Substitutions in a nanobody against GlcNAc-PI de-N-acetylase

The target is GlcNAc-PI de-N-acetylase from Actinomycetes, possibly a single domain of it: MTGARFTVVSFHAHPDDEALLTGGTLARAAAEGHRVVLVVATAGEAGLASPLELADLAERRTRELAASAAALGIARVEVLGYRDSRFGEVDLDEAANRVADILRAERADVLTTYDAAGGYGHPDHVQVHRVGRRAAELARTPVVLEATLDRGLIDRVVRTLRQLSRVVPVPELPDTSRAFTARADLTHQVDVRAHLDAKLAALRAHASQAGGGPRTLALLLRLPKPLARRVLGREWFREVGRRPGEHLVDDIFASLRRSGAWQVPGATLAP
The starting binder is a nanobody, numbered sequentially along the chain: EVQLVESGGGVVQPGGSLRLSCVASRIDLDLGSTAWYRQTPGNQRDWLATIFLIGFTEYADSVKGRFTVSRDNAKNTVYLQMNSLRPEDTALYYCRDYQRDYWGQGTLVTVSS

The two are predicted to dock like this:
Amino acid sequence: MTGARFTVVSFHAHPDDEALLTGGTLARAAAEGHRVVLVVATAGEAGLASPLELADLAERRTRELAASAAALGIARVEVLGYRDSRFGEVDLDEAANRVADILRAERADVLTTYDAAGGYGHPDHVQVHRVGRRAAELARTPVVLEATLDRGLIDRVVRTLRQLSRVVPVPELPDTSRAFTARADLTHQVDVRAHLDAKLAALRAHASQAGGGPRTLALLLRLPKPLARRVLGREWFREVGRRPGEHLVDDIFASLRRSGAWQVPGATLAP
Amino acid sequence: EVQLVESGGGVVQPGGSLRLSCVASRIDLDLGSTAWYRQTPGNQRDWLATIFLIGFTEYADSVKGRFTVSRDNAKNTVYLQMNSLRPEDTALYYCRDYQRDYWGQGTLVTVSS
Repeated sequence: MTGARFTVVSFHAHPDDEALLTGGTLARAAAEGHRVVLVVATAGEAGLASPLELADLAERRTRELAASAAALGIARVEVLGYRDSRFGEVDLDEAANRVADILRAERADVLTTYDAAGGYGHPDHVQVHRVGRRAAELARTPVVLEATLDRGLIDRVVRTLRQLSRVVPVPELPDTSRAFTARADLTHQVDVRAHLDAKLAALRAHASQAGGGPRTLALLLRLPKPLARRVLGREWFREVGRRPGEHLVDDIFASLRRSGAWQVPGATLAP
Repeated sequence: EVQLVESGGGVVQPGGSLRLSCVASRIDLDLGSTAWYRQTPGNQRDWLATIFLIGFTEYADSVKGRFTVSRDNAKNTVYLQMNSLRPEDTALYYCRDYQRDYWGQGTLVTVSS
């Protein structure tokens, strides 16, 4: 007996964010038979000087995003067309109404947005958090998951690099004490190791970008498979309105499956 | 109610320096990113500088090398150090909190030639 089929809308600021933060979770949901829709606020364009260069970049980024979506099993991609690095300046209600229209049209059961900090604090990521939360309110989406990272893990990495800086040069280290989400506030840790190949394929789709894509992405793609599974094989969320428990939940649909014994197999829904 | 209060504006000669302060109440600036903007009459607000949650900074090309943004978490304050001021830097200067999208009321800087 299989459970109900759900719809997930995943909302991100820039192309490649979907693969990094949620790629494994989206691939897993698609593989389990759920509908996955991707919404990206910007096309990730550089500040190009000419309309021809911008058109070329937009076309290339669209092909890359489509390739990433295909690797993850995403059924629909929407690019909202806001300017890269300027989404934080867009009117909240304007953007939220656009996302809410998509949530309603798809009858979304789950929205993924970003944590309140916007990860490391980029204004476009903070705006995704605000817009996503407001859109879910407008559309009455039942489940809202804030994609994030485990701050405890990030703090451990930074501390290790600080110790190494005593013997090797390292760049100035960030203050991550308030970045992402504290372990105590997390609700989900999704195991995506079975979908690592899909996540890596989605990341590779973006790494072909001309103009020097992120160096972090290039390094991640060169990791040996065992290390890649450790680094990229888990994805974290905070569910809005859910009290964090002793254990992290592996299933992003858990709130919707609350009483499996009450589900009626094969129930027919009118369109 | 969240408040952002800018201060430190005033009149200065070209080549001079000023340090602006943005003090927050009822919101913790170290939980988010803060930016400085400026506005001349009849124009939109121009972004100048951001200090990110993690402490890294970015600057508009027009002020890079002359302006420095910093944060004092103990005082819940973000600063804008403005050096080598020019008459075109004359404007009303605002701080903006990205967590809740609050703006201060502004502090006036006049650089007289």
Both the structures and the binding effects described here are computed, not measured, so treat each effect as a prediction.

In the starting design, binder residue L53 sits in CDR2 and packs against Y120, G121, R178 and A179 of the target. What happens if the first mutant carries L53I, which keeps the size and greasiness but moves the branch point of the side chain? Predicted binding is weaker than that of the starting design, which remains the best design so far. The model offers no trustworthy placement for I53, so its contacts cannot be read. Since leucine and isoleucine have the same atoms, the likely issue is shape: this spot seems sensitive to where the branch lies.

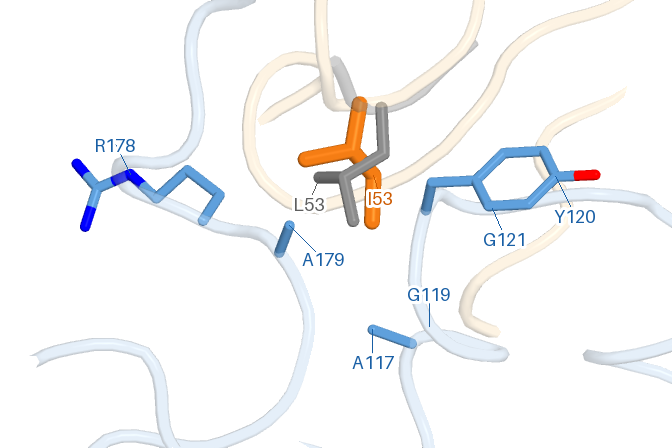
Close-up of L53I, with the old side chain in gray, the new one in orange and target residues including Y120, G121, R178 and A179 in blue. Here and below, any dashes link polar atoms that lie close in one sampled model; the description keeps to bonds found in a majority of the models.

Further along CDR2, F56 of the starting design lays its aromatic ring against the target's P174. Suppose F56G removes the side chain altogether; how much does that matter? The substitution is predicted to impair binding, and the starting design stays in place. No reliable pose is available for the mutant, but glycine has no side chain with which to cover P174, and that loss probably contributes.

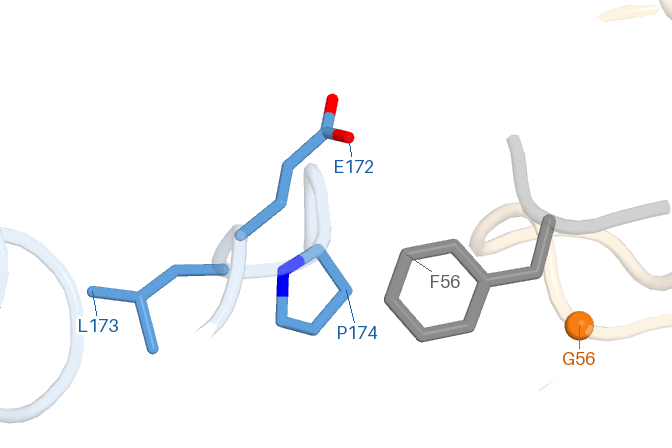
Close-up of F56G beside target residues E172, L173 and P174.

Would a greasy side chain without the ring do at the same position? F56L, again made on the starting design, swaps the phenylalanine that covers P174 for a smaller, non-aromatic residue. Predicted affinity decreases here too, so F56 is kept. The modeled position of L56 is too uncertain to interpret. Taken with F56G, the result suggests that greasiness alone is not enough and that the size or aromatic character of phenylalanine counts against this proline.

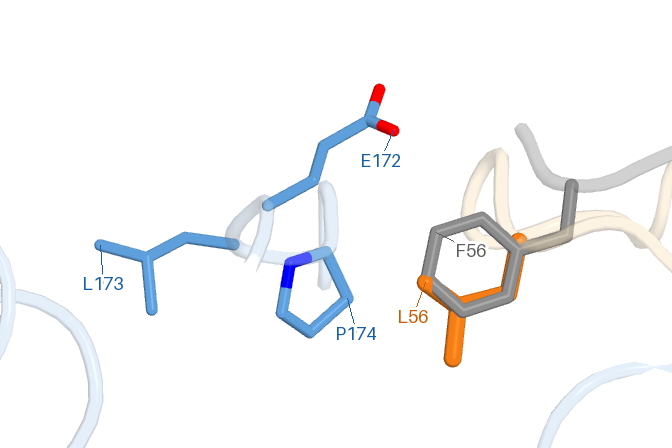
Close-up of F56L beside target residues E172, L173 and P174.

Return to L53, with its packing on the target's Y120, G121, R178 and A179. If the isomer does not settle the matter, what about a larger, aromatic side chain, L53F? This mutant is predicted to bind less well than the best design so far, still the starting one, and L53 stays. F53 has no dependable pose either. One inference fits both substitutions: the space here suits leucine's particular size and shape, and neither a rearranged nor a bulkier greasy group replaces it.

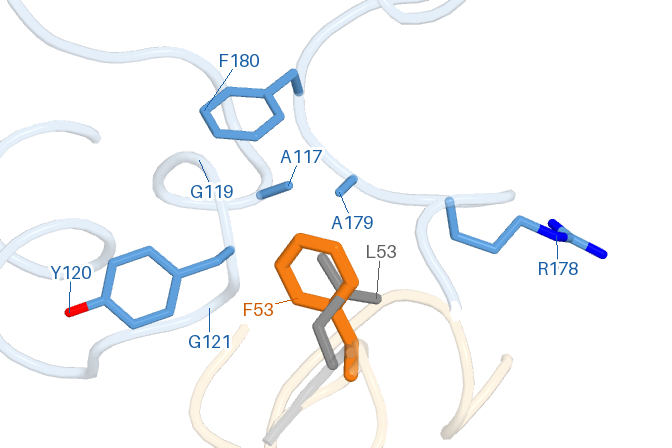
Close-up of L53F, the variant laid onto the earlier design's pose, with target residues including Y120, G121, R178 and A179.

In CDR1, the binder's D28 comes only marginally near the target's R178. Does D28A, which deletes the negative charge, change anything? The substitution is predicted to be neutral, and the best design so far is left as it was. A28 makes no lasting contact with the target. An acid can attract an arginine, but this one was probably too loosely engaged for its charge to matter much.

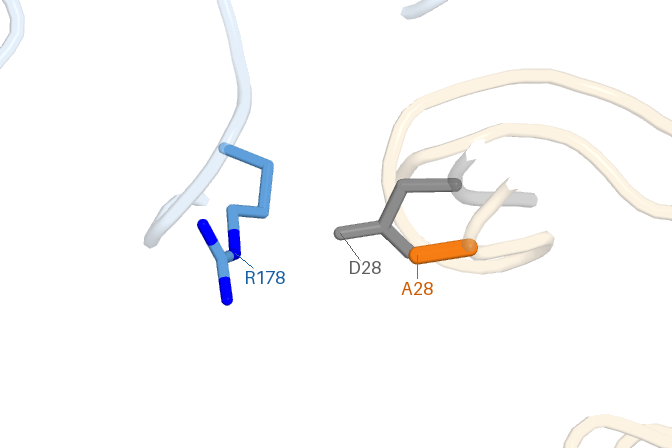
Close-up of D28A beside target residue R178.

S33, also in CDR1, uses its side chain to hydrogen-bond to the backbone of the target's G121. Asparagine can hydrogen-bond as well, but it is larger. Is S33N a fair exchange? It is predicted to be deleterious, and serine is retained. With no confident placement of N33, the fate of the hydrogen bond is unknown; the added bulk may be poorly tolerated, though that is only a guess from size.

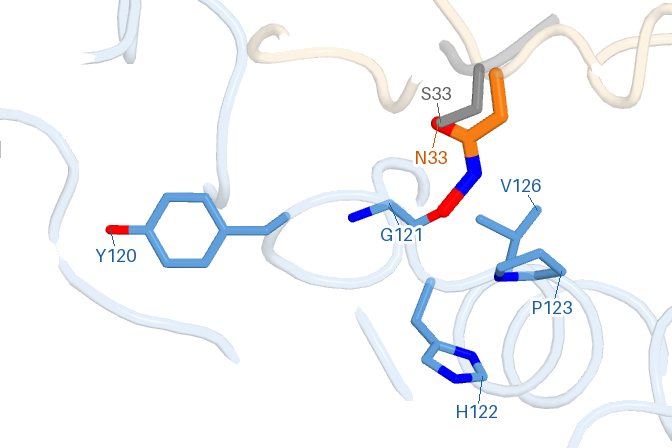
Close-up of S33N near target residues Y120, G121, H122, P123 and V126.

CDR2 residue I54 packs on the target's Y120, P174 and D175, and its backbone pairs with that of D175. What does the slightly smaller I54V do? Predicted affinity increases, and V54 is carried forward into a new best design. Its own contacts are essentially those of I54. Elsewhere, the binder's Y37 now packs on the target's E89, and F52 on Y120. These small gains may help, but the contacts at position 54 do not themselves explain the improvement.

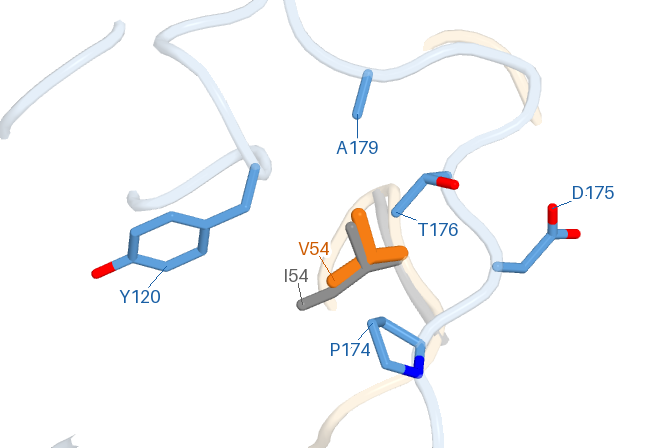
Close-up of I54V near target residues Y120, P174, D175, T176 and A179.

In this updated design, F52 of CDR2 packs on the target's Y120, H122 and P123. Consider F52M, which trades a rigid ring for a flexible, still greasy chain. Is the ring needed? Apparently not: the substitution is predicted to be beneficial, and M52 joins V54 in the best design so far. M52 packs on Y120, G121 and H122. Methionine's flexibility may let it follow this surface more closely. The gain comes even though the binder's R96 now lies near the target's R130, a pairing of like charges that should not help.

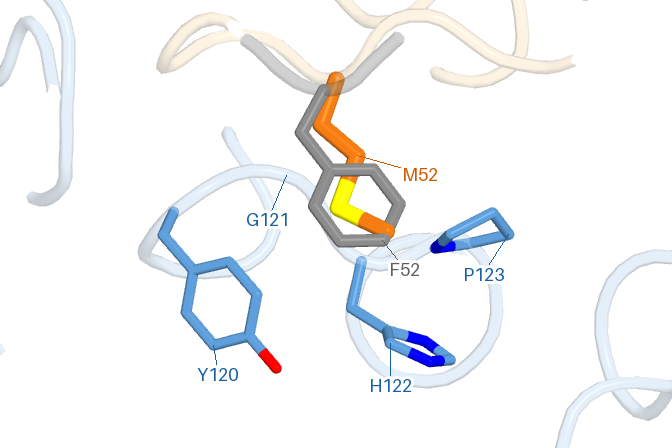
Close-up of F52M near target residues Y120, G121, H122 and P123.

R96 itself, in CDR3, forms a salt bridge with the target's E89 and hydrogen-bonds through its side chain to the backbone of G88, while sitting close to the positively charged R130. Would the neutral R96Q gain by escaping that repulsion, or lose by giving up the salt bridge? The loss dominates: predicted binding is much weaker, and R96 remains. Q96 keeps no steady contact with the target. Glutamine has no charge to pair with E89, which is the likeliest reason for so large a drop.

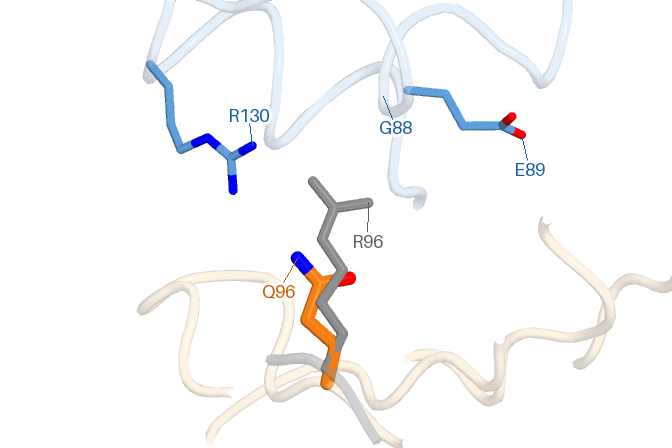
Close-up of R96Q near target residues G88, E89 and R130.

The binder's D30, in CDR1, makes a salt bridge with the target's R178. Can an aromatic side chain serve instead, as in D30Y? This mutant is predicted to bind worse than the best design so far, so the aspartate stays. Y30 only grazes R178. Tyrosine is larger but uncharged, and its ring does not appear to make up for the missing salt bridge.

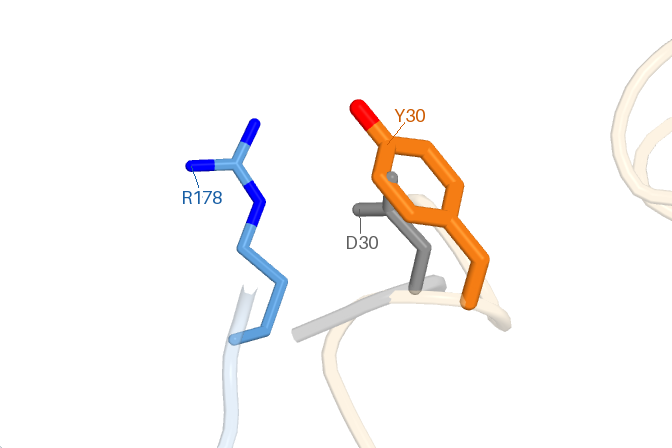
Close-up of D30Y beside target residue R178.

Next to it, L31 packs on the same target arginine, R178. L31P replaces a flexible greasy side chain with a residue that restrains the backbone. What follows? The substitution is predicted to improve binding, and P31 is added to the best design so far, although P31 itself has no steady contact with the target. The changes lie elsewhere. In CDR3, the side chain of Y98 now hydrogen-bonds to the backbone of G121 and packs on V126, and the side chain of Q99 hydrogen-bonds to the backbone of A116. In exchange, S33 loses its hydrogen bond to G121, and L53 its packing on A179. A stiffer CDR1 might favor this arrangement, but the contacts do not prove it.

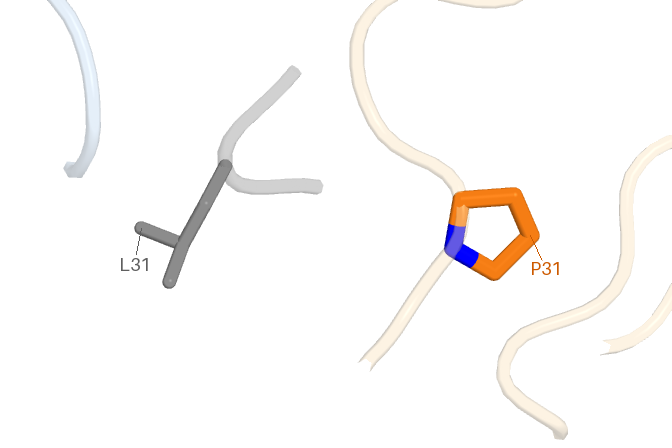
Close-up of L31P, the old binder laid onto the new pose, with no target residue close enough to be drawn.

M52 now packs on the target's Y120, G121, H122 and P123. How would a small polar residue fare there, in M52S? Predicted affinity falls sharply, and M52 is kept. S52 does hydrogen-bond to the backbone of Y120 and still packs on G121, but it no longer covers H122 or P123. The binder's W47 gains packing on R86, while V54 loses a backbone pairing with Y120 and Q99 its packing on A116. The likely reason is that serine is too short to replace the greasy surface methionine buries.

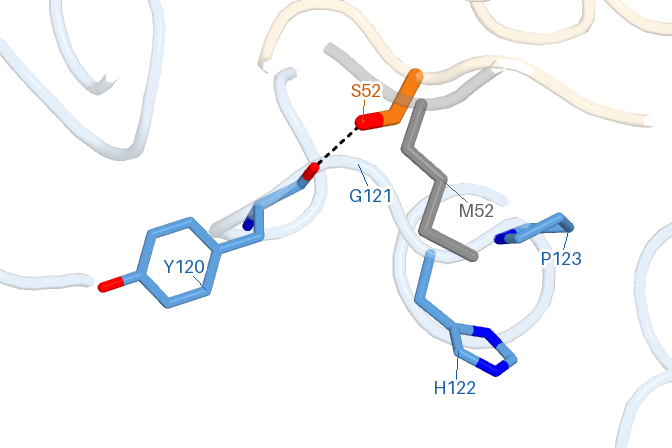
Close-up of M52S near target residues Y120, G121, H122 and P123.

In CDR3, Y98 packs on the target's P123 and V126, and its side chain hydrogen-bonds to the backbone of G121. Is the polarity of Y98N enough to hold this place without a ring? The substitution is predicted to be strongly deleterious, leaving Y98 in the best design so far. N98 makes only faint contact with P123, V126 and R130. S33 regains its hydrogen bond to G121, and Q99 shifts its own from the backbone of A116 to that of A117, yet neither rescues the mutant. Asparagine is probably too small and too polar to cover P123 and V126.

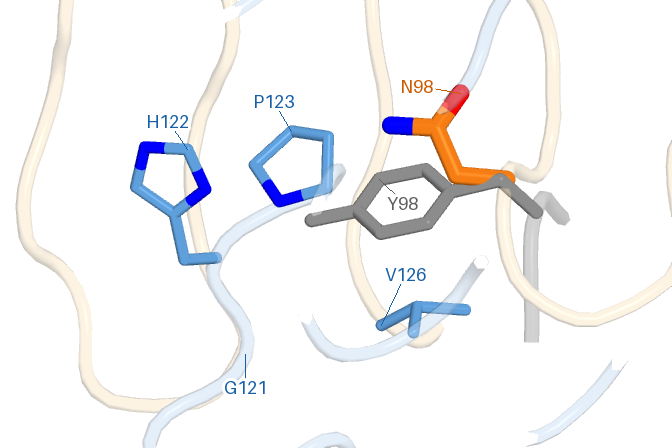
Close-up of Y98N near target residues G121, H122, P123 and V126.

Finally, consider D30 again, still joined to the target's R178 by a salt bridge. D30E keeps the charge and lengthens the side chain. Does the extra reach help? Predicted binding is stronger, and E30 enters the best design so far. E30 keeps the salt bridge and also packs on R178, which plausibly reflects its greater length. Around it, the backbone of P31 hydrogen-bonds to R178, the side chain of S33 to the backbone of G121, and N73 to D175. Y98 gives up its hydrogen bond to G121, and Q99 its contacts with A116, so the interface is rearranged as well as extended.

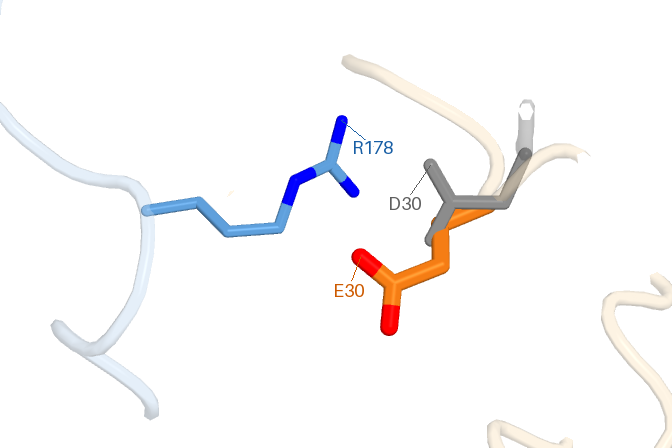
Close-up of D30E beside target residue R178.

The overall best design is therefore the starting nanobody with D30E, L31P, F52M and I54V, and it is predicted to bind far better than the start: EVQLVESGGGVVQPGGSLRLSCVASRIDLEPGSTAWYRQTPGNQRDWLATIMLVGFTEYADSVKGRFTVSRDNAKNTVYLQMNSLRPEDTALYYCRDYQRDYWGQGTLVTVSS

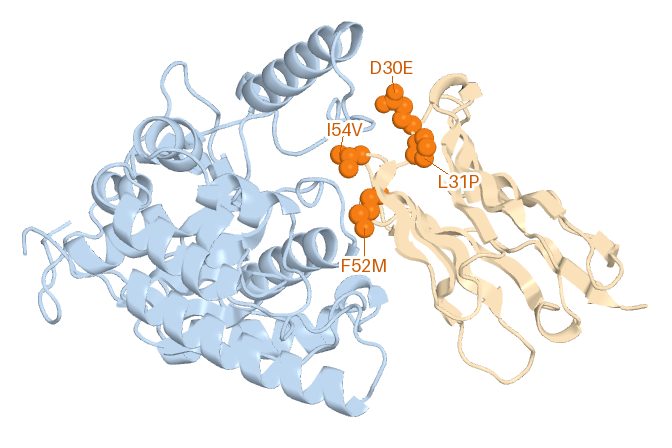
The whole final complex, with the target in pale blue, the binder in pale orange and the side chains that differ from the start as orange spheres.

What, then, do the predictions favor against this target? At position 30, facing R178, they favor an acid: glutamate over aspartate, and either over tyrosine. The charge matters where it is firmly engaged, since removing the loosely placed D28 changes little. At position 96, they favor arginine, whose salt bridge with E89 appears to outweigh its closeness to R130; neutral glutamine is to be avoided.

The surface around Y120, H122 and P123 calls for greasy cover. Position 52 favors methionine over phenylalanine, and a short polar serine does badly. Position 98 favors tyrosine over asparagine, in keeping with its packing on P123 and V126. Against P174, position 56 favors phenylalanine over both leucine and glycine.

Other positions are matters of fit. Position 53 favors leucine over isoleucine and phenylalanine, position 33 favors small serine over asparagine, and position 54 slightly smaller valine over isoleucine, for reasons the contacts leave open. Proline at 31 is favored over leucine, perhaps through its effect on the loop. Other residues, such as Y37, E58, Q99 and D101, also touch the target in the final model, but with no substitutions tried there, their importance remains untested.